# Side-chain recognition between a minibinder and a DUF4326 domain-containing protein

The target is a DUF4326 domain-containing protein.

Target sequence: MNRCRAVNLNKEPCDVVVMRPSKWGNPFPLRREEDREVVLDKYKNWLTEQIRTGNLTREDFKELEGKRLGCCCKPKLCHADILSYVANKLFEPSLDKLFDI

Starting binder sequence: SEVARQEFLFEVIEEFMNAMPEFSEEERREAKRIREMFLEAKKRNGGKLTEEEKAYFRLELNSMLDLIESKGLYEDFKEFFKRKKNQ

A model of the two together, with the target as the first chain:
Amino acid sequence: MNRCRAVNLNKEPCDVVVMRPSKWGNPFPLRREEDREVVLDKYKNWLTEQIRTGNLTREDFKELEGKRLGCCCKPKLCHADILSYVANKLFEPSLDKLFDI
Amino acid sequence: SEVARQEFLFEVIEEFMNAMPEFSEEERREAKRIREMFLEAKKRNGGKLTEEEKAYFRLELNSMLDLIESKGLYEDFKEFFKRKKNQ
């Protein structure tokens, strides 16, 4: 399977646990349910900055390629959804196809 | 080069989003901000980007294409892109 996806580890098998203390874990604590979207936005910005600066590289993301990323939050939106999206897009070569049309 | 292709794609996406009413002002401003980040990074590096910067902007470009697709506009975008490329 080439696509990385988020799963609830209590509902199906996962390949990689991405909750803290994993390096993939969300460093922004969710204290109240109403803060979920703000906290996930902070995670998204943090993750993309780690990529931009080279603190997390394409090589780091290879361990996630095609894997089921386990968290305990699904079906609620969680950082694993953001992480799987980013991992999948880092390995997609789709931009070159646009230049062929 | 990938940098040249990224630059062109950012330009065309911004023009497309400005022309199509389905995009909010917030979405338009974000696309403009990211393109400005790209141009500043290129200027700072003498017309080049590091491998990390190229990966980051590739991710941002793919996110913008997904937004266009979520609006049901990807086929319209491909025709718009084709016309701009052939100018």
């Amino acid at each position: 399977m080439n696509r990385c996806r988020a799963v609830n580890l209590n509902k199906e098998p996962c390949d990689v646990v991405v909750m803290r203390p994993s390096k993939w874990g969300n460093p922004f604590p969710l204290r109240r349910e109403e803060d979920r979207e703000v906290v996930l936005d902070k995670y998204k910005n943090w993750l993309t900055e780690q990529i931009r600066t080279g603190n997390l590289t394409r090589e780091d993301f290879k361990e996630l390629e095609g894997k089921r990323l386990g968290c305990c939050c699904k079906p609620k939106l969680c950082h694993a959804d953001i992480l799987s999206y980013v991992a999948n897009k880092l390995f997609e070569p789709s931009l070159d196809k646009l230049f062929d049309i | 080069s990938e940098v040249a292709r990224q630059e062109f794609l950012f330009e065309v996406i911004e023009e497309f989003m400005n022309a199509m009413p389905e995009f909010s002002e917030e979405e338009r401003r974000e696309a403009k901000r990211i393109r400005e980040m790209f141009l500043e990074a290129k200027k700072r590096n003498g017309g080049k980007l590091t491998e990390e910067e190229k990966a980051y902007f590739r991710l941002e470009l793919n996110s913008m294409l997904d937004l266009i697709e979520s609006k049901g506009l990807y086929e319209d975008f491909k025709e718009f892109f084709k016309r701009k490329k052939n100018q």

All structures and effects described here come from comparing computed predictions, not from measurement.

## The third and first helices

In round 1 the binder is given Y56E, and it is predicted to bind the target worse. Binder Tyr56, on the third helix, rests against target Thr48 and Arg52. With glutamate there, the complex has no reliable predicted arrangement. A carboxylate could in principle pair with the arginine, but it seems a poor substitute for the broad face of a ring. The starting sequence remains the working design.

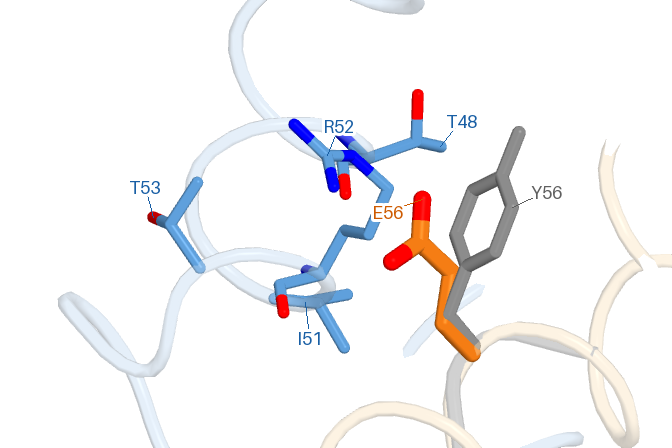
Y56E laid onto the earlier design's pose, with the old side chain in gray, the new one in orange and target Thr48, Ile51, Arg52 and Thr53 in blue. Throughout, dashed lines are the polar contacts of just the one model drawn; the text counts only contacts that most of the models share.

When A4E+R5L is applied in round 2, contact with the target is expected to weaken. On the binder's first helix, Ala4 has no consistent partner, while Arg5 forms a salt bridge with target Asp96 and lies against target Phe99. The variant cannot be placed with confidence. Removing a positive charge and adding a negative one near an aspartate is a plausible cause, though the two effects cannot be separated. Neither replacement is kept.

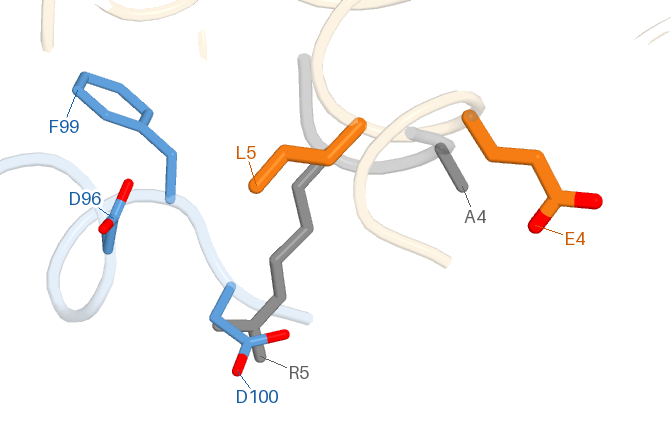
A4E+R5L, shown with target Asp96, Phe99 and Asp100.

The modeled complex in round 3 suggests that E52P tightens binding relative to the working design. Binder Glu52 lies against Gly54 in a target loop, and proline does the same, so the contacts do not explain the gain. The position is near the start of the third helix, where proline is often well tolerated and may steady the backbone. E52P enters the working design.

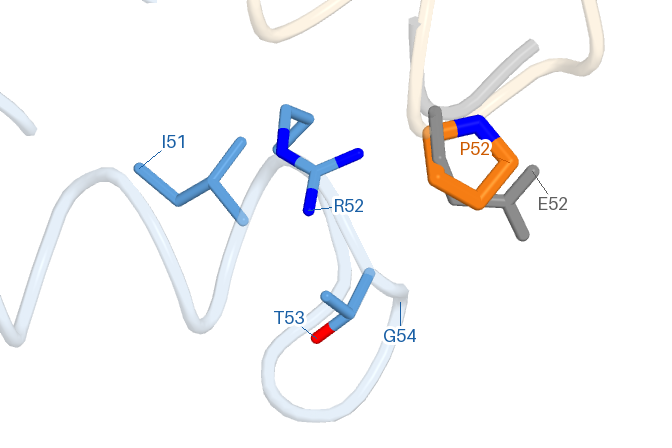
E52P beside target Ile51, Arg52, Thr53 and Gly54.

Given L59W in round 4, the binder is predicted to bind far worse. Its Leu59, midway along the third helix, fits against target Thr48, Val86 and Lys89, whereas the tryptophan variant finds no dependable position on the target. The indole is probably too large for a space that suits leucine, and Leu59 stays.

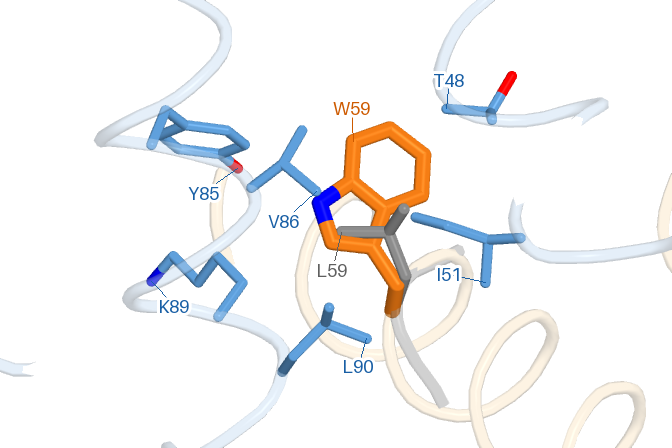
L59W laid onto the earlier design's pose, among target Thr48, Ile51, Tyr85, Val86, Lys89 and Leu90.

## The fourth helix and the target's C-terminal segment

With K78Y applied in round 5, binding is expected to persist about unchanged. Binder Lys78 only grazes target Leu98 and Ile101, while tyrosine settles against Leu98. Elsewhere, binder Arg5 gains contact with target Ile101 but loses its salt bridge to Asp96. Binder Arg58 also leaves target Leu95, and binder Asn62 loses a hydrogen bond to target Ser94. The gains and losses may simply cancel, and the working design keeps lysine.

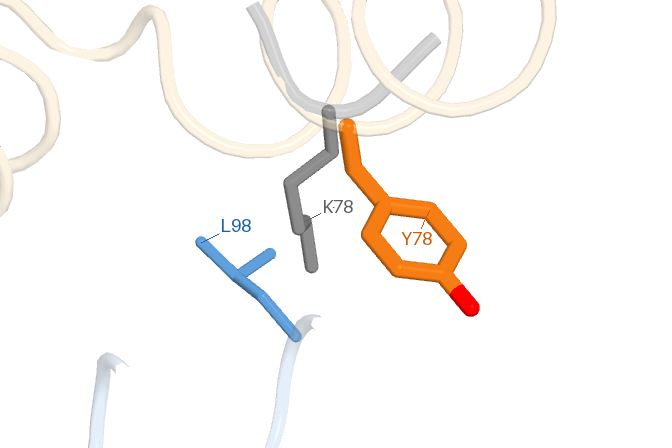
K78Y next to target Leu98.

In round 6, the modeled complex suggests that F81Y makes little difference to binding. Binder Phe81 lies against target Leu98 and Phe99. Tyrosine merely brushes Phe99, and binder Phe8 loses its contact with that same residue. The added hydroxyl appears to offer nothing to this nonpolar patch, although the thinner contacts do not explain why the outcome holds level. Phe81 is retained.

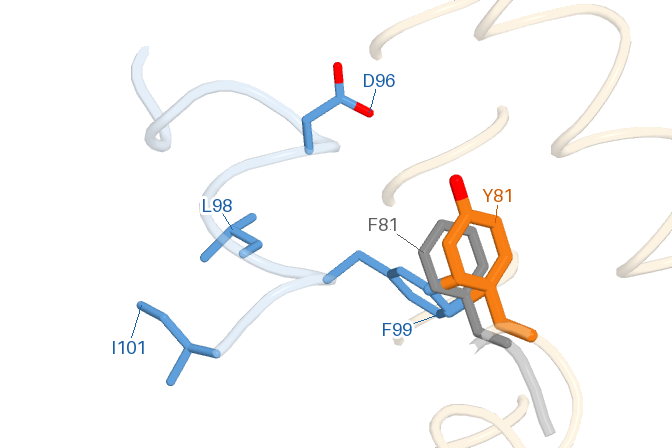
F81Y with target Asp96, Leu98, Phe99 and Ile101.

## The surface around target Tyr85

If the binder receives D66E, as in round 7, it is predicted to bind far worse. Its Asp66, on the third helix, makes a hydrogen bond to target Tyr85 and a salt bridge to target Lys89. No trustworthy arrangement emerges for the glutamate variant. Because the charge is the same, geometry is the probable cause: one more methylene may carry the carboxylate past the point where it meets both partners. The replacement is dropped.

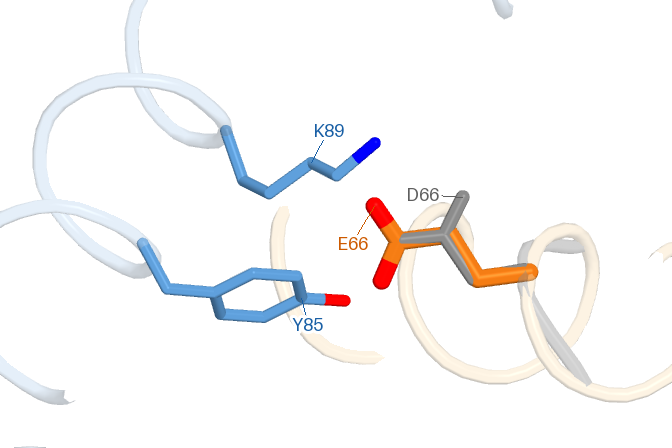
D66E laid onto the earlier design's pose, with target Tyr85 and Lys89.

When S63M is applied in round 8, the hold on the target is expected to strengthen greatly. Binder Ser63, one helical turn from Asp66, hardly reaches target Tyr85, whereas methionine lies against it. A long, flexible side chain with a polarizable sulfur suits an aromatic neighbor, and it presumably fills space that serine leaves empty. S63M joins E52P in the working design.

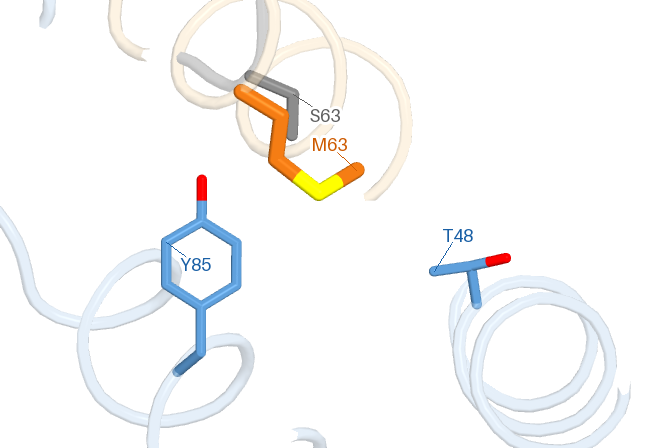
S63M beside target Thr48 and Tyr85.

The modeled complex in round 9 indicates that M63W loosens binding sharply. Binder Met63 rests on target Tyr85, and tryptophan keeps that contact while adding target Lys44, Thr48 and Val86. Touching more residues need not mean fitting better, since a rigid indole may keep the surrounding surfaces from seating properly. Methionine stays.

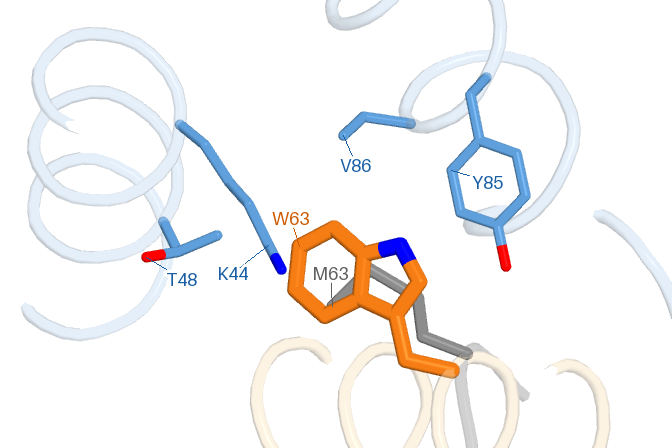
M63W among target Lys44, Thr48, Tyr85 and Val86.

## The patches at target Leu95 and Arg58

With Q6F+L61I in round 10, the binder is predicted to bind better. On its first helix, Gln6 has no lasting contact, but phenylalanine reaches target Leu95. On its third, Ile61 touches Leu95 as leucine did. Binder Leu9 shifts from target Leu98 to Phe99, binder Ala55 meets target Arg58, and the binder's own Arg58 gains a salt bridge to target Asp96. Fuller nonpolar cover of Leu95 may account for the gain, but neither replacement can be credited alone. Both are carried forward.

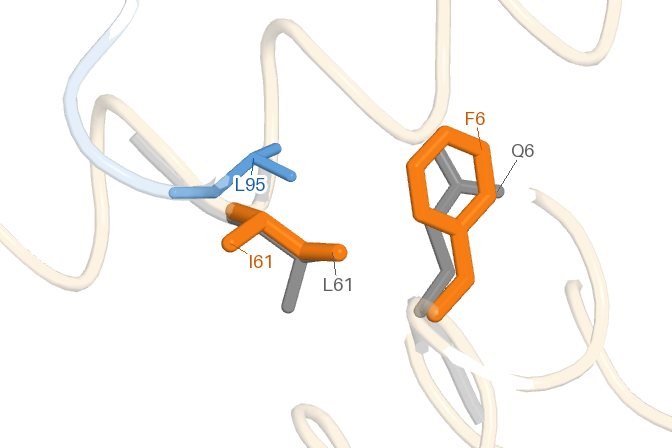
Q6F+L61I around target Leu95.

Once R5Y+A55Y is applied in round 11, the association is expected to weaken. Binder Tyr5 keeps the arginine's contact with target Phe99 and adds Leu95, but cannot form the salt bridge to Asp96. Binder Tyr55 touches target Arg58, as alanine did, and extends to Leu90. Binder Phe81 gains target Ile101, yet binder Phe8 and Leu9 both leave target Phe99, and binder Arg58 also parts from Asp96. The new ring contacts apparently fail to repay the lost charge pairing and packing. The pair is set aside.

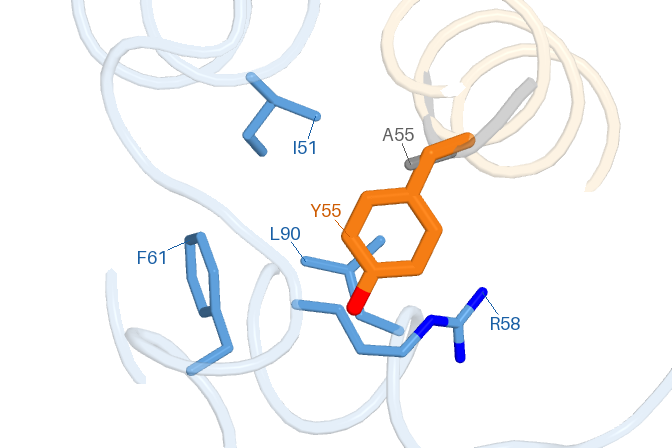
A55Y with target Ile51, Arg58, Phe61 and Leu90.

## Along the face of the third helix

For round 12, the modeled complex suggests that A55Y+M63F loosens binding compared with the working design. Binder Tyr55 meets only the alanine's partner, target Arg58. Binder Met63 by now touches target Lys44, Tyr85 and Lys89, and phenylalanine exchanges Lys89 for Thr48. Binder Arg58 gains target Pro93 but loses its salt bridge to Asp96, while binder Asn62 loses hydrogen bonds to the backbone of target Lys89 and Glu92. Either ring, or both, may nudge the helix away from these polar partners. Neither replacement is adopted.

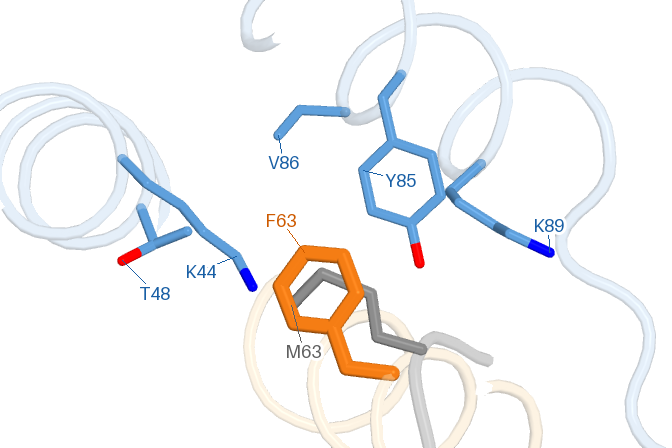
M63F among target Lys44, Thr48, Tyr85, Val86 and Lys89.

A binder given L59Y+K85H in round 13 is predicted to bind far worse. Binder Leu59 sits against target Val86, Lys89 and Leu90, and tyrosine trades Leu90 for Thr48. On the fourth helix, binder Lys85 donates hydrogen bonds to the backbone of target Phe99 and Ile101, whereas the shorter histidine only leans on Phe99. Binder Met63 also loses target Lys44. Crowding at position 59 would agree with round 4, but the missing hydrogen bonds may matter as much. The working design is unchanged.

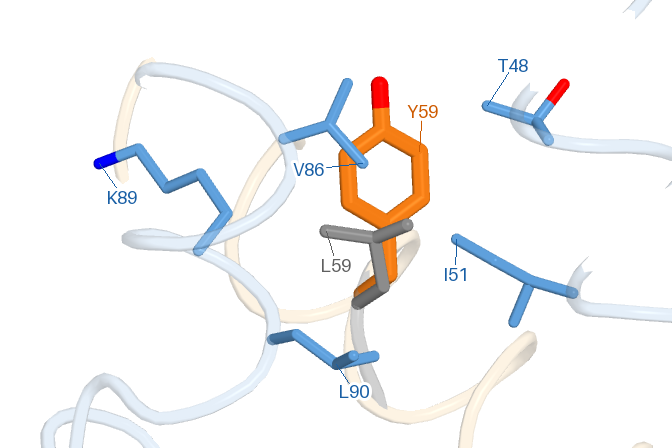
L59Y among target Thr48, Ile51, Val86, Lys89 and Leu90.

When M63Y is applied in round 14, binding is expected to weaken greatly. Binder Tyr63 keeps the methionine's contacts with target Lys44 and Tyr85 and makes a hydrogen bond to Thr48, but gives up Lys89. Nearby, binder Asn62 and Asp66 gain packing against target Lys89 and Tyr85, respectively. Farther off, binder Phe6 leaves target Leu95, binder Ala55 leaves target Arg58, and binder Arg44 moves away from the like charge of target Arg52. As with tryptophan, a rigid ring seems to disturb a fit that methionine can adapt to. Met63 remains.

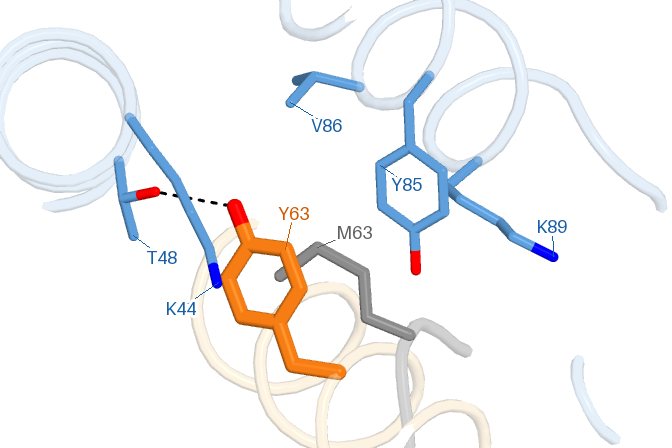
M63Y with target Lys44, Thr48, Tyr85, Val86 and Lys89.

## The edge near target Arg52

The modeled complex in round 15 suggests that P52Y loosens binding. Binder Pro52 lies against target Thr53 and Gly54, and tyrosine touches both along with Thr57. Binder Phe81 gains target Ile101, but the third helix loses ground: binder Ala55 parts from target Arg58, binder Arg58 from target Asp96, and binder Asn62 from the backbone of target Lys89. This fits the idea that proline helps by shaping the helix more than by supplying surface. Proline is kept.

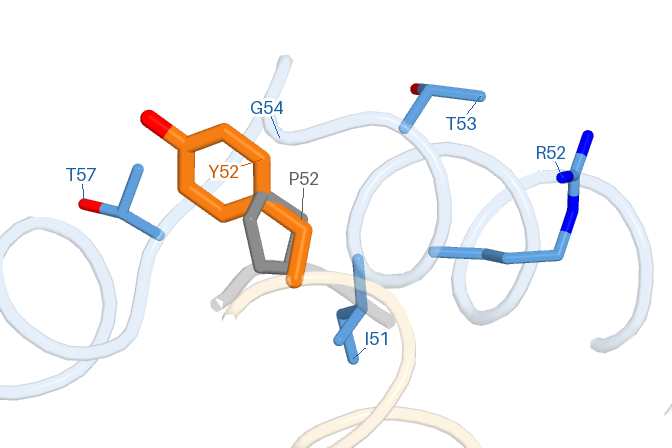
P52Y beside target Ile51, Arg52, Thr53, Gly54 and Thr57.

If given R5Y+Y56K in round 16, the binder is predicted to bind far worse. Its Tyr5 again touches target Leu95 and Phe99 at the cost of the salt bridge to Asp96. Binder Lys56 makes a hydrogen bond to target Thr48 and lies along Arg52, putting a positive charge where a neutral ring met the arginine. Binder Arg33 gains a hydrogen bond to target Asn45, but binder Phe6 loses target Leu95, and binder Phe8 and Leu9 lose target Phe99. Both replacements may contribute, and neither is retained.

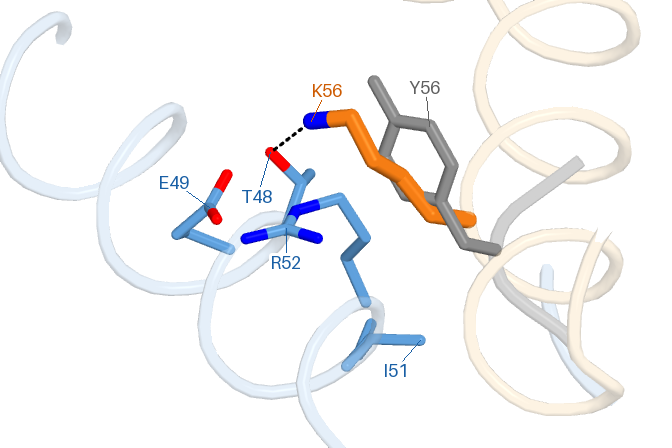
Y56K with target Thr48, Glu49, Ile51 and Arg52.

## The whole interface

The best design of the series is the one from round 10. It carries Q6F+E52P+L61I+S63M and is predicted to bind far better than the starting binder.

Final binder sequence: SEVARFEFLFEVIEEFMNAMPEFSEEERREAKRIREMFLEAKKRNGGKLTEPEKAYFRLEINMMLDLIESKGLYEDFKEFFKRKKNQ

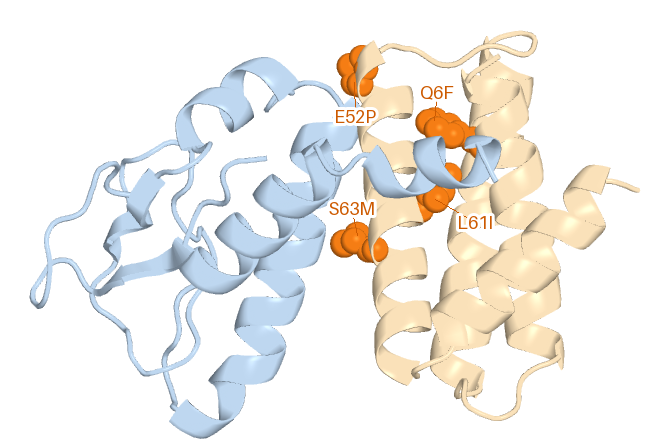
The whole final complex, with the target in pale blue, the binder in pale orange and the side chains that differ from the start as orange spheres.

The predictions favor a third helix whose side chains match the target closely in size. That means proline at binder position 52, tyrosine at 56 against target Thr48 and Arg52, leucine at 59 against target Val86, Lys89 and Leu90, and flexible methionine at 63 against target Tyr85. Short polar residues complete this face, with binder Asn62 bonding to the target backbone and binder Asp66 engaging target Tyr85 and Lys89.

Around target Leu95, Leu98 and Phe99, the models favor nonpolar cover, supplied by binder residues including Phe6, Phe8, Leu9, Ile61, Leu65 and Phe81. Long basic side chains border this patch: binder Arg5 and Arg58 pair with target Asp96, and binder Lys85 reaches the backbone at the target's end.

The predictions disfavor aromatic rings at binder positions 59 and 63, a charged residue at 56, a longer acid at 66 and the loss of Arg5, although some of this evidence, including all of it for Arg5, comes from paired replacements. Tyrosine at 78 or 81 brings no expected benefit. Above all, the predictions argue against extra bulk that gains a local contact while displacing the salt bridges, hydrogen bonds and packing already in place.